Design review of an antibody Fv against acylphosphatase

This site on a Bacillales acylphosphatase asked a binder to satisfy different chemistries at once: a helical face mixing charged, polar and hydrophobic side chains, and an adjoining loop and strand with exposed backbone.

Target sequence: MVRYHILVTGKVQGVGFRRFTQKQAVNLKIVGWVRNKLDGTVEIEAEGKPQNMNDFITLLWQGPLRAVVDQVQSQPIRGLKGYRRFVIKRNG

Starting Fv: VH: QVQLQQPGAELVKPGTSMKLSCKASGYTFTDHDMHWVKQRPGQGLEWIGMIKPYNGQIKYNENFKSKATLTVDKSSSTAYMQFSSLTSEDSAVYYCVRKADIDDERRFAFVYWGQGTTLTVSS VL: DIVLTQSPASLAVSLGQRATISCRASESSSNDLSNYFHWYQQKPGQPPKLLIFRTSNLESGIPVRFSGSGSRTDFTLTINPVEADDVATYYCHQSFQGIDTFGSGTKLEIK

Predicted complex (target, then binder):
Amino acid sequence: MVRYHILVTGKVQGVGFRRFTQKQAVNLKIVGWVRNKLDGTVEIEAEGKPQNMNDFITLLWQGPLRAVVDQVQSQPIRGLKGYRRFVIKRNG
Amino acid sequence: QVQLQQPGAELVKPGTSMKLSCKASGYTFTDHDMHWVKQRPGQGLEWIGMIKPYNGQIKYNENFKSKATLTVDKSSSTAYMQFSSLTSEDSAVYYCVRKADIDDERRFAFVYWGQGTTLTVSS
Amino acid sequence: DIVLTQSPASLAVSLGQRATISCRASESSSNDLSNYFHWYQQKPGQPPKLLIFRTSNLESGIPVRFSGSGSRTDFTLTINPVEADDVATYYCHQSFQGIDTFGSGTKLEIK
């Protein structure tokens, strides 16, 4: 199990990105959250098995059909929060 | 059945522009990215880039960013690669290719290949 | 970006023997690229054909004498035993994080 903080930039809000992220997270057994940020980015915190995390991040580079993904910045985080599901969190 | 149809050969002069086509069938064209791959005679494969037909987003291999423009025509389910000014270095076979569906276990591999268009640029 | 170093460039193998082809990705720190390495076979006048996806998974219809192995950044395609139908060029491909690159290819011949 690994934990990552992920920031997605581009035309990524208002395009179904958060629902896409949640769907892929469920399919890959990733737990955590996704939210829109005021600066127009999408922020994610995710926990899962390393290979599933790699697939998850690769799918974020693709994004949903309406998105234009410019960058996916990912950083590993020490320690697990122990999330139980993947949720869409309030904007921040 | 997914099919990607390309013309077999094109012969053109240097300095002209050219538009290579790839007609897709057997799936919903706007649901899948279209990729292009170059292969010079007797040489390896080079990824050129991809276009997302739904919104026109393009990602290029940096080596091809100034050489070619990727476009689509949604109404004919056709992808295009257009060259602005051809040189002899552009003589190659050009494949359009598609990856597997994202819920397929092969989801990151190139599964569906066009037959390729042999482009010959000669004076 | 990830550069793939494929070796050897050409390989001559007797029928019934083992052929081994290697592919190494330029260092991406701690990443294991196993889910993003794929192998293709290309015969003259044909497009490439998927052989193996995600390091070791055989594509439907590919004989079990083809196998793949590896982890992190070092990957191998093995053909054992080599048969006449295996004369072709073989390419590795990586698909990590939305960038696709290919190895330079290995031409397999029967000696």

Nothing was measured, and every structure and effect on binding below was a computed prediction. Binder residues carry H: or L: for the heavy or light chain, target residues have no prefix, and numbering is sequential along each chain.

Initially, CDR-H2 hydrogen-bonded to the target backbone between Gln62 and Val69. In CDR-H3, H:Arg107 formed a salt bridge with Asp55, and H:Phe108 lay against Asp55, Thr58 and Leu59. The light chain followed the helix from Gln51 to Trp61. Each mutant was compared with the reference, the best design up to that point.

1. Predicted binding after H:Gln57 to Phe, H:Lys59 to Tyr and L:Asn35 to Thr deteriorated, and the reference stood. H:Gln57 had hydrogen-bonded to the Val69 backbone, and L:Asn35 to Gln51 and Asp55. Removing these amides may have cost those bonds, but the mutant could not be placed reliably.

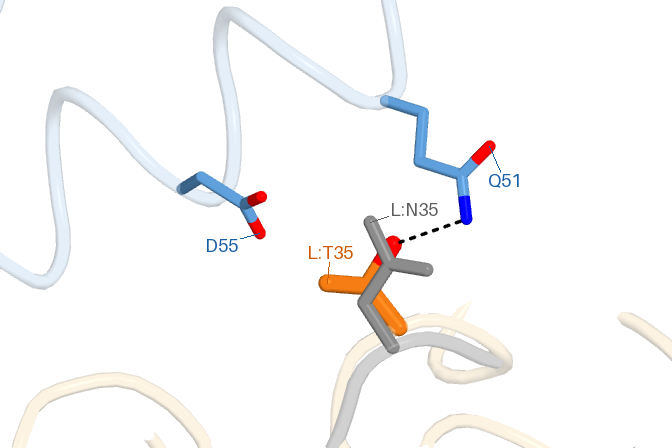
L:Asn35 to Thr near Gln51 and Asp55, with the old side chain gray, the new one orange and target residues blue. Each close-up shows one of several predicted models, with close polar atoms joined by dashes; only those that persist from model to model count as bonds in the text.

2. With H:Arg106 to Val and L:Ser95 to Thr, the prediction was better binding, and both mutations were kept. Position H:106 had no persistent target contact in either form, while L:95 in CDR-L3 only grazed Thr58. The contacts did not explain the gain.

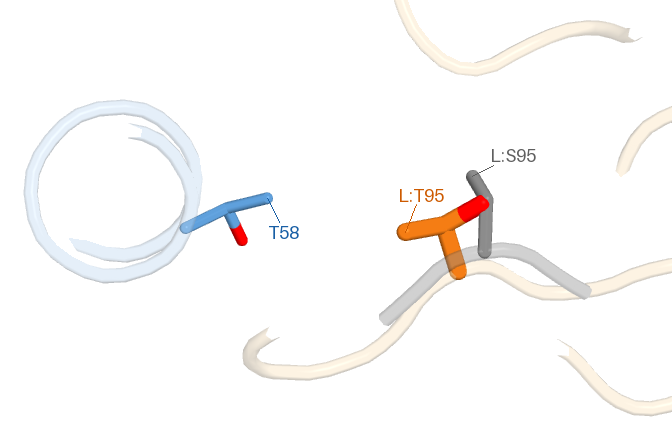
L:Ser95 to Thr beside Thr58.

3. Following H:Tyr54 to Glu, L:Leu33 to Ile and L:Tyr36 to Ile, the target was expected to be bound about as well as by the reference, which stayed. Position H:54 lost its packing on Arg66, and L:33 its packing on Tyr4, Met53 and Asn54. In possible compensation, L:Ile36 settled against Asn54 and Thr58, and H:Asp103 gained a salt bridge with Lys23.

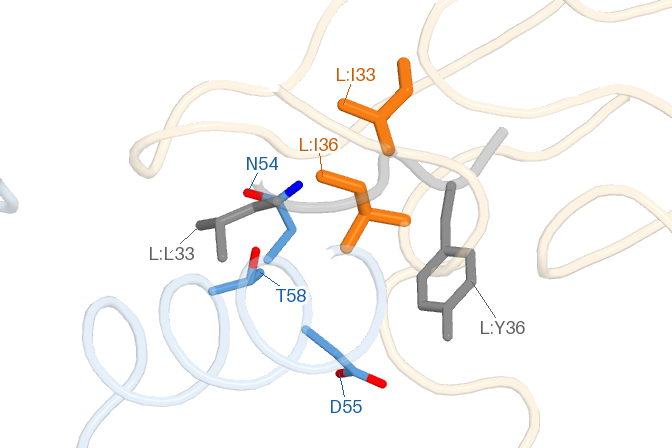
L:Tyr36 to Ile and L:Leu33 to Ile near Asn54, Asp55 and Thr58, with the old binder laid onto the new pose.

4. The mutant with H:Phe108 to Trp and L:Asn31 to Ser showed poorer predicted binding and was dropped. No dependable pose emerged. The larger indole may not have fitted against Asp55, Thr58 and Leu59, although an effect from L:Asn31, which had brushed Tyr4, could not be excluded.

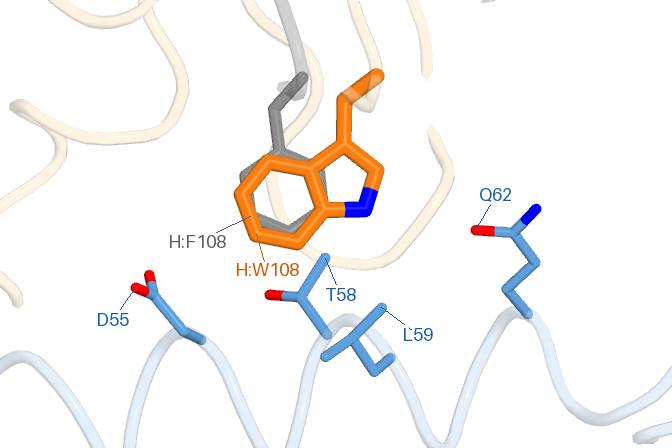
H:Phe108 to Trp among Asp55, Thr58, Leu59 and Gln62.

5. Modelled binding after H:Arg107 to His and L:Ser34 to Leu deteriorated sharply, leaving the reference unchanged. Histidine, shorter and mostly neutral, probably could not sustain the Asp55 salt bridge. Leucine added bulk where serine had skimmed Pro50, Gln51 and Asn54. Without a reliable pose, either cause remained conjecture.

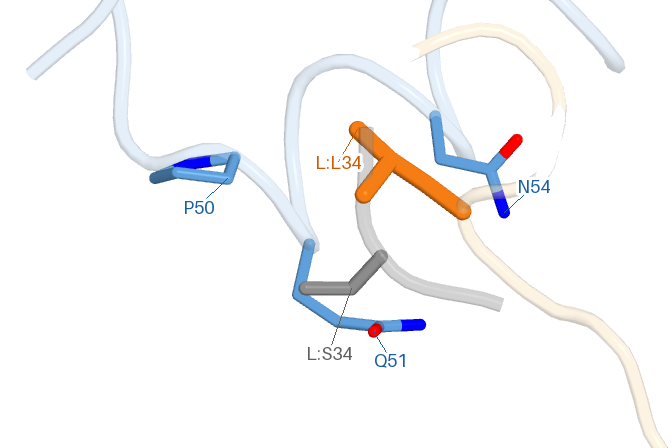
L:Ser34 to Leu near Pro50, Gln51 and Asn54.

6. For H:Thr30 to Ser with L:Tyr36 to Met, the computed result was weaker binding, and neither was retained. H:Thr30 in CDR-H1 had scarcely reached Leu65, whereas L:Tyr36 in CDR-L1 had rested on Gln51. The mutant's placement was too uncertain to reveal a cause.

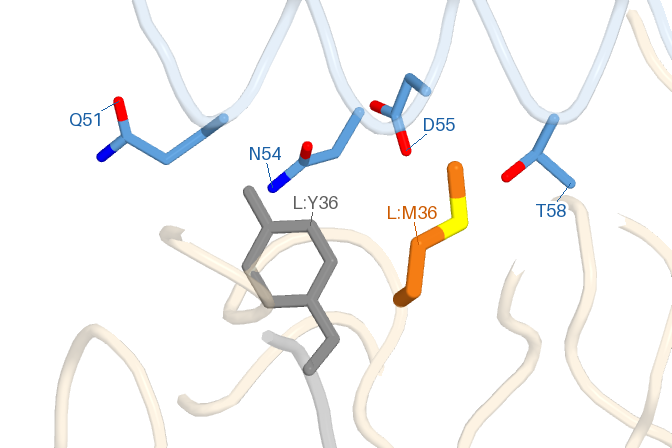
L:Tyr36 to Met with Gln51, Asn54, Asp55 and Thr58.

7. Following H:Tyr54 to Asn and L:Leu33 to Ser, predicted binding fell far below that of the reference, which was kept. The tyrosine had covered Leu65 and Arg66, and the leucine Tyr4, Met53 and Asn54. These particular replacements may have surrendered packing without supplying anything in return, but no trustworthy pose confirmed this.

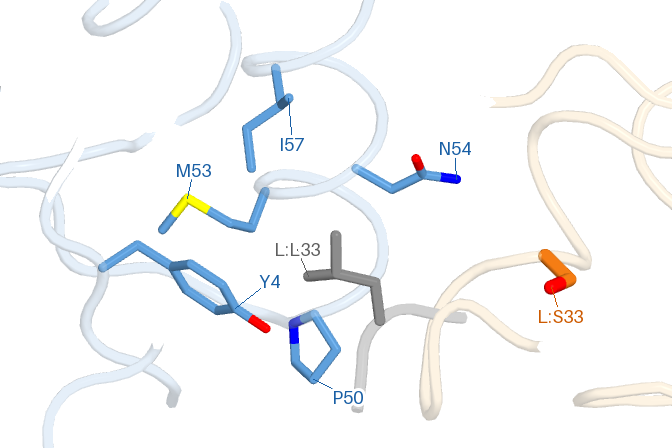
L:Leu33 to Ser near Tyr4, Met53 and Asn54, with the mutant laid onto the earlier design's pose.

8. The mutant combining H:Gln57 to His, H:Ala100 to Gly and L:Tyr36 to Ser showed better predicted binding and became the reference. Histidine preserved both the packing on Val68 and the hydrogen bond to the Val69 backbone. L:Ser36 exchanged packing on Gln51 for a hydrogen bond to Asn54. H:Gly100 made no lasting contact, though nearby H:Asp103 gained a salt bridge with Lys23. No single mutation could be credited.

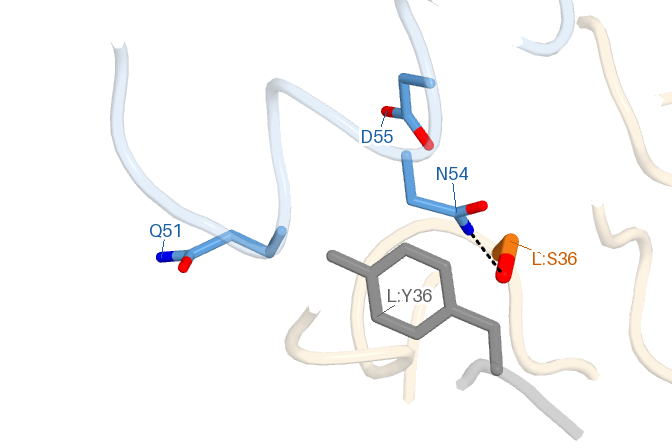
L:Tyr36 to Ser beside Gln51, Asn54 and Asp55.

9. Computed binding after H:Asp103 to Asn and L:Gly98 to Pro improved, and both were carried forward. Neutral asparagine gave up the Lys23 salt bridge, suggesting that it was dispensable, while the proline ring packed against Trp61. Hydrogen bonds also shifted: H:Lys59 reached the Val69 backbone, and L:Asn31 replaced L:Ser36 as a partner for Asn54.

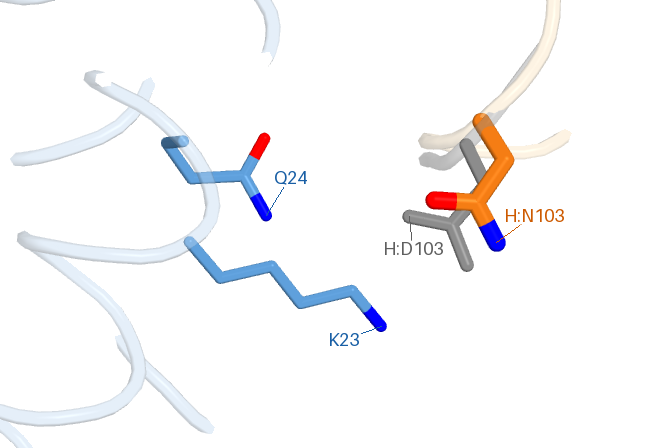
H:Asp103 to Asn near Lys23 and Gln24.

10. With H:Asp31 to Leu and L:Gln97 to Ser, the prediction was much weaker binding, so the pair was discarded. Leucine gained hydrophobic contact with Leu65, but the short serine lost glutamine's light touch on Thr58 and Trp61. Hydrogen bonds lost elsewhere may have mattered more, including those from H:Asn55 to the Ala67 backbone and from L:Asn35 to Asp55.

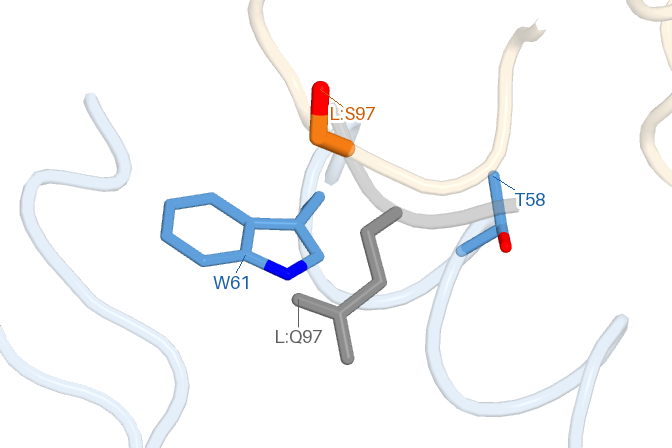
L:Gln97 to Ser beside Thr58 and Trp61.

11. Following H:Tyr54 to Ala, L:Leu33 to Lys and L:Pro98 to Gly, the target was expected to be bound far better, and this mutant became the reference. Alanine still met Leu65, and its backbone hydrogen-bonded to Arg66. H:Asn55 gained packing on Arg66 and a bond to its backbone, so removing the ring may have let CDR-H2 sit closer. L:Lys33 had no stable contact, and the restored glycine only grazed Trp61. Their separate effects were unresolved.

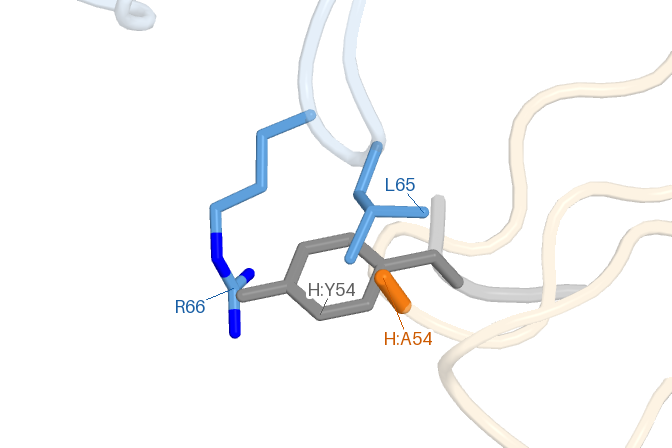
H:Tyr54 to Ala against Leu65 and Arg66.

12. The mutant with H:Lys59 to Trp and L:Asn35 to Ser showed much poorer predicted binding and was set aside. Tryptophan packed against Trp61, which lysine had barely reached, and serine replaced packing on Gln51 with hydrogen bonds to Asn54, Asp55 and the Gln51 backbone. These apparently favorable contacts left the decline unexplained.

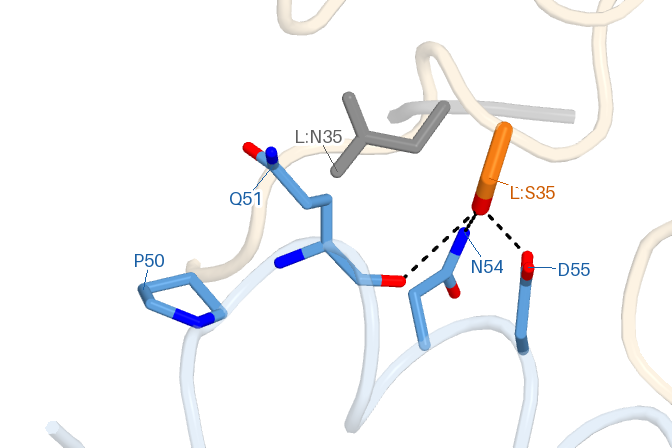
L:Asn35 to Ser among Pro50, Gln51, Asn54 and Asp55.

13. Modelled binding after L:Asn31 to Lys, L:Ser36 to Val and L:Arg54 to Tyr deteriorated greatly, and none was adopted. In CDR-L2, tyrosine kept contact with Gln51 but replaced the Asp55 salt bridge with a hydrogen bond, plausibly a poorer match for a carboxylate. Position L:31 also lost its bond to Ser74, while L:Val36 merely brushed Thr58.

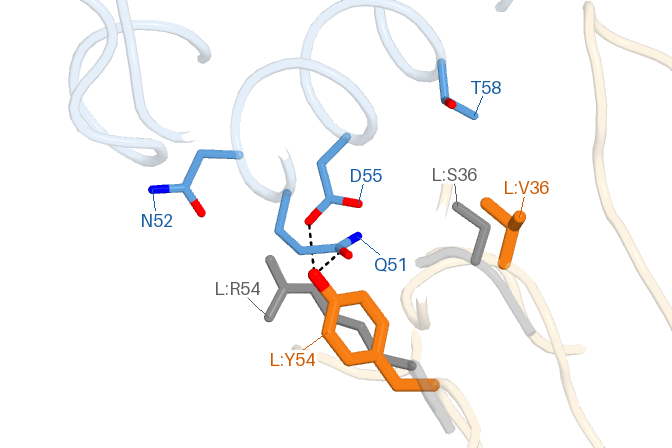
L:Arg54 to Tyr and L:Ser36 to Val near Gln51, Asn52, Asp55 and Thr58.

14. For L:Asp32 to Asn with L:Phe37 to Met, the computed result was stronger binding, and both entered the reference. Neither CDR-L1 position held a persistent target contact before or after. Any benefit was presumably indirect, perhaps through loop shape or charge.

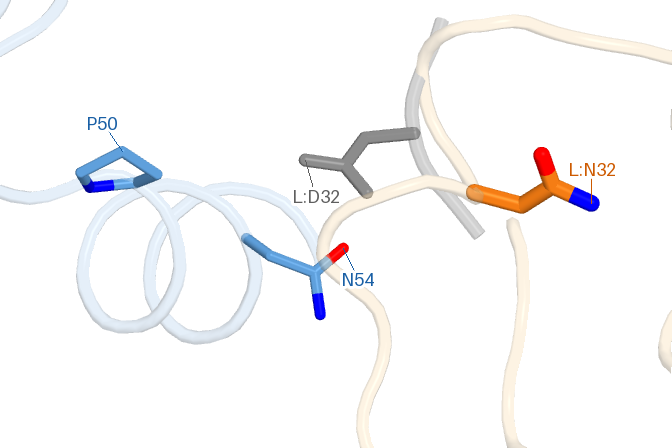
L:Asp32 to Asn with Pro50 and Asn54.

15. Following H:Asn55 to Thr, H:Arg107 to Gly and L:Asn35 to Ser, predicted binding was far worse, and the reference held. Threonine stayed against Arg66 but lost the bonds to the Arg66 and Ala67 backbone. Glycine removed the Asp55 salt bridge and the packing on Leu59, and L:Ser35 lacked asparagine's bond to Asn54. A new bond from L:Ser36 to Asp55 apparently could not compensate.

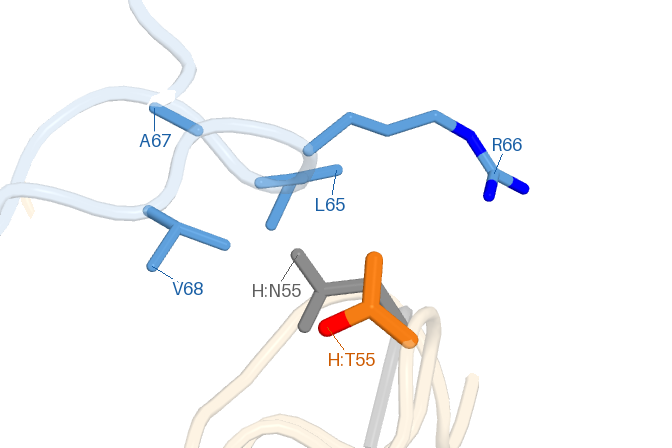
H:Asn55 to Thr beside Leu65, Arg66, Ala67 and Val68.

16. The mutant with H:Ala54 to Trp, H:His57 to Arg and L:Ser34 to Thr showed much poorer predicted binding and was rejected. The alanine had fitted against Leu65 and Arg66, the histidine against Val68, and the serine against Pro50. Each replacement was larger, so crowding was plausible, but the pose was too uncertain to tell.

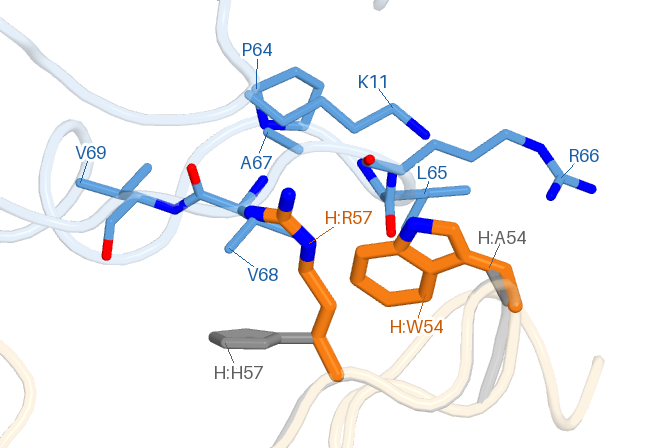
H:Ala54 to Trp and H:His57 to Arg near Leu65, Arg66 and Val68, with the mutant laid onto the earlier design's pose.

The best design was mutant 14, with a confidently modelled interface and far better predicted binding than the starting Fv. It carried the new residues H:Ala54, H:His57, H:Gly100, H:Asn103, H:Val106, L:Asn32, L:Lys33, L:Ser36, L:Met37 and L:Thr95.

Final Fv: VH: QVQLQQPGAELVKPGTSMKLSCKASGYTFTDHDMHWVKQRPGQGLEWIGMIKPANGHIKYNENFKSKATLTVDKSSSTAYMQFSSLTSEDSAVYYCVRKGDINDEVRFAFVYWGQGTTLTVSS VL: DIVLTQSPASLAVSLGQRATISCRASESSSNNKSNSMHWYQQKPGQPPKLLIFRTSNLESGIPVRFSGSGSRTDFTLTINPVEADDVATYYCHQTFQGIDTFGSGTKLEIK

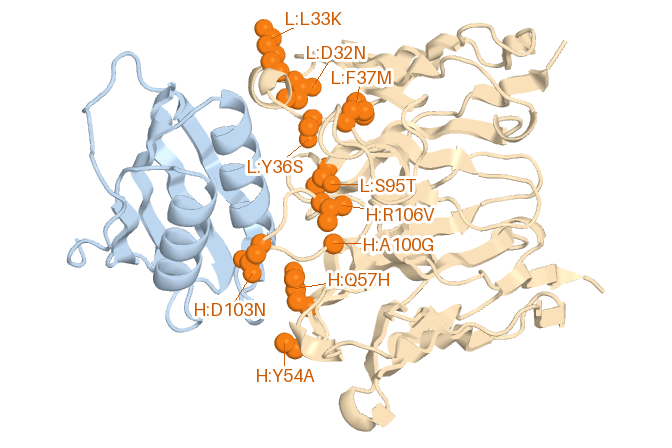
The final complex, with the target pale blue, the binder pale orange and side chains that differ from the start as orange spheres.

On the helix, the predictions favored positive charge around Asp55, supplied by H:Arg107 and L:Arg54, with hydrophobic H:Phe108 and H:Ile102 covering Leu59 and its surroundings. They also favored keeping the amides L:Asn35, beside Asn54, and L:Gln97, against Trp61. Along the loop and strand, they favored hydrogen-bond donors to the target backbone at H:Lys52 and H:Asn55, a small alanine at H:54, and histidine at H:57 against Val68.

The predictions argued against removing either arginine, enlarging H:Phe108 or L:Ser34, shortening L:Asn35, or putting tryptophan into CDR-H2. Extra contacts alone were a poor guide. Because every mutant combined mutations, these preferences remained inferences about individual positions.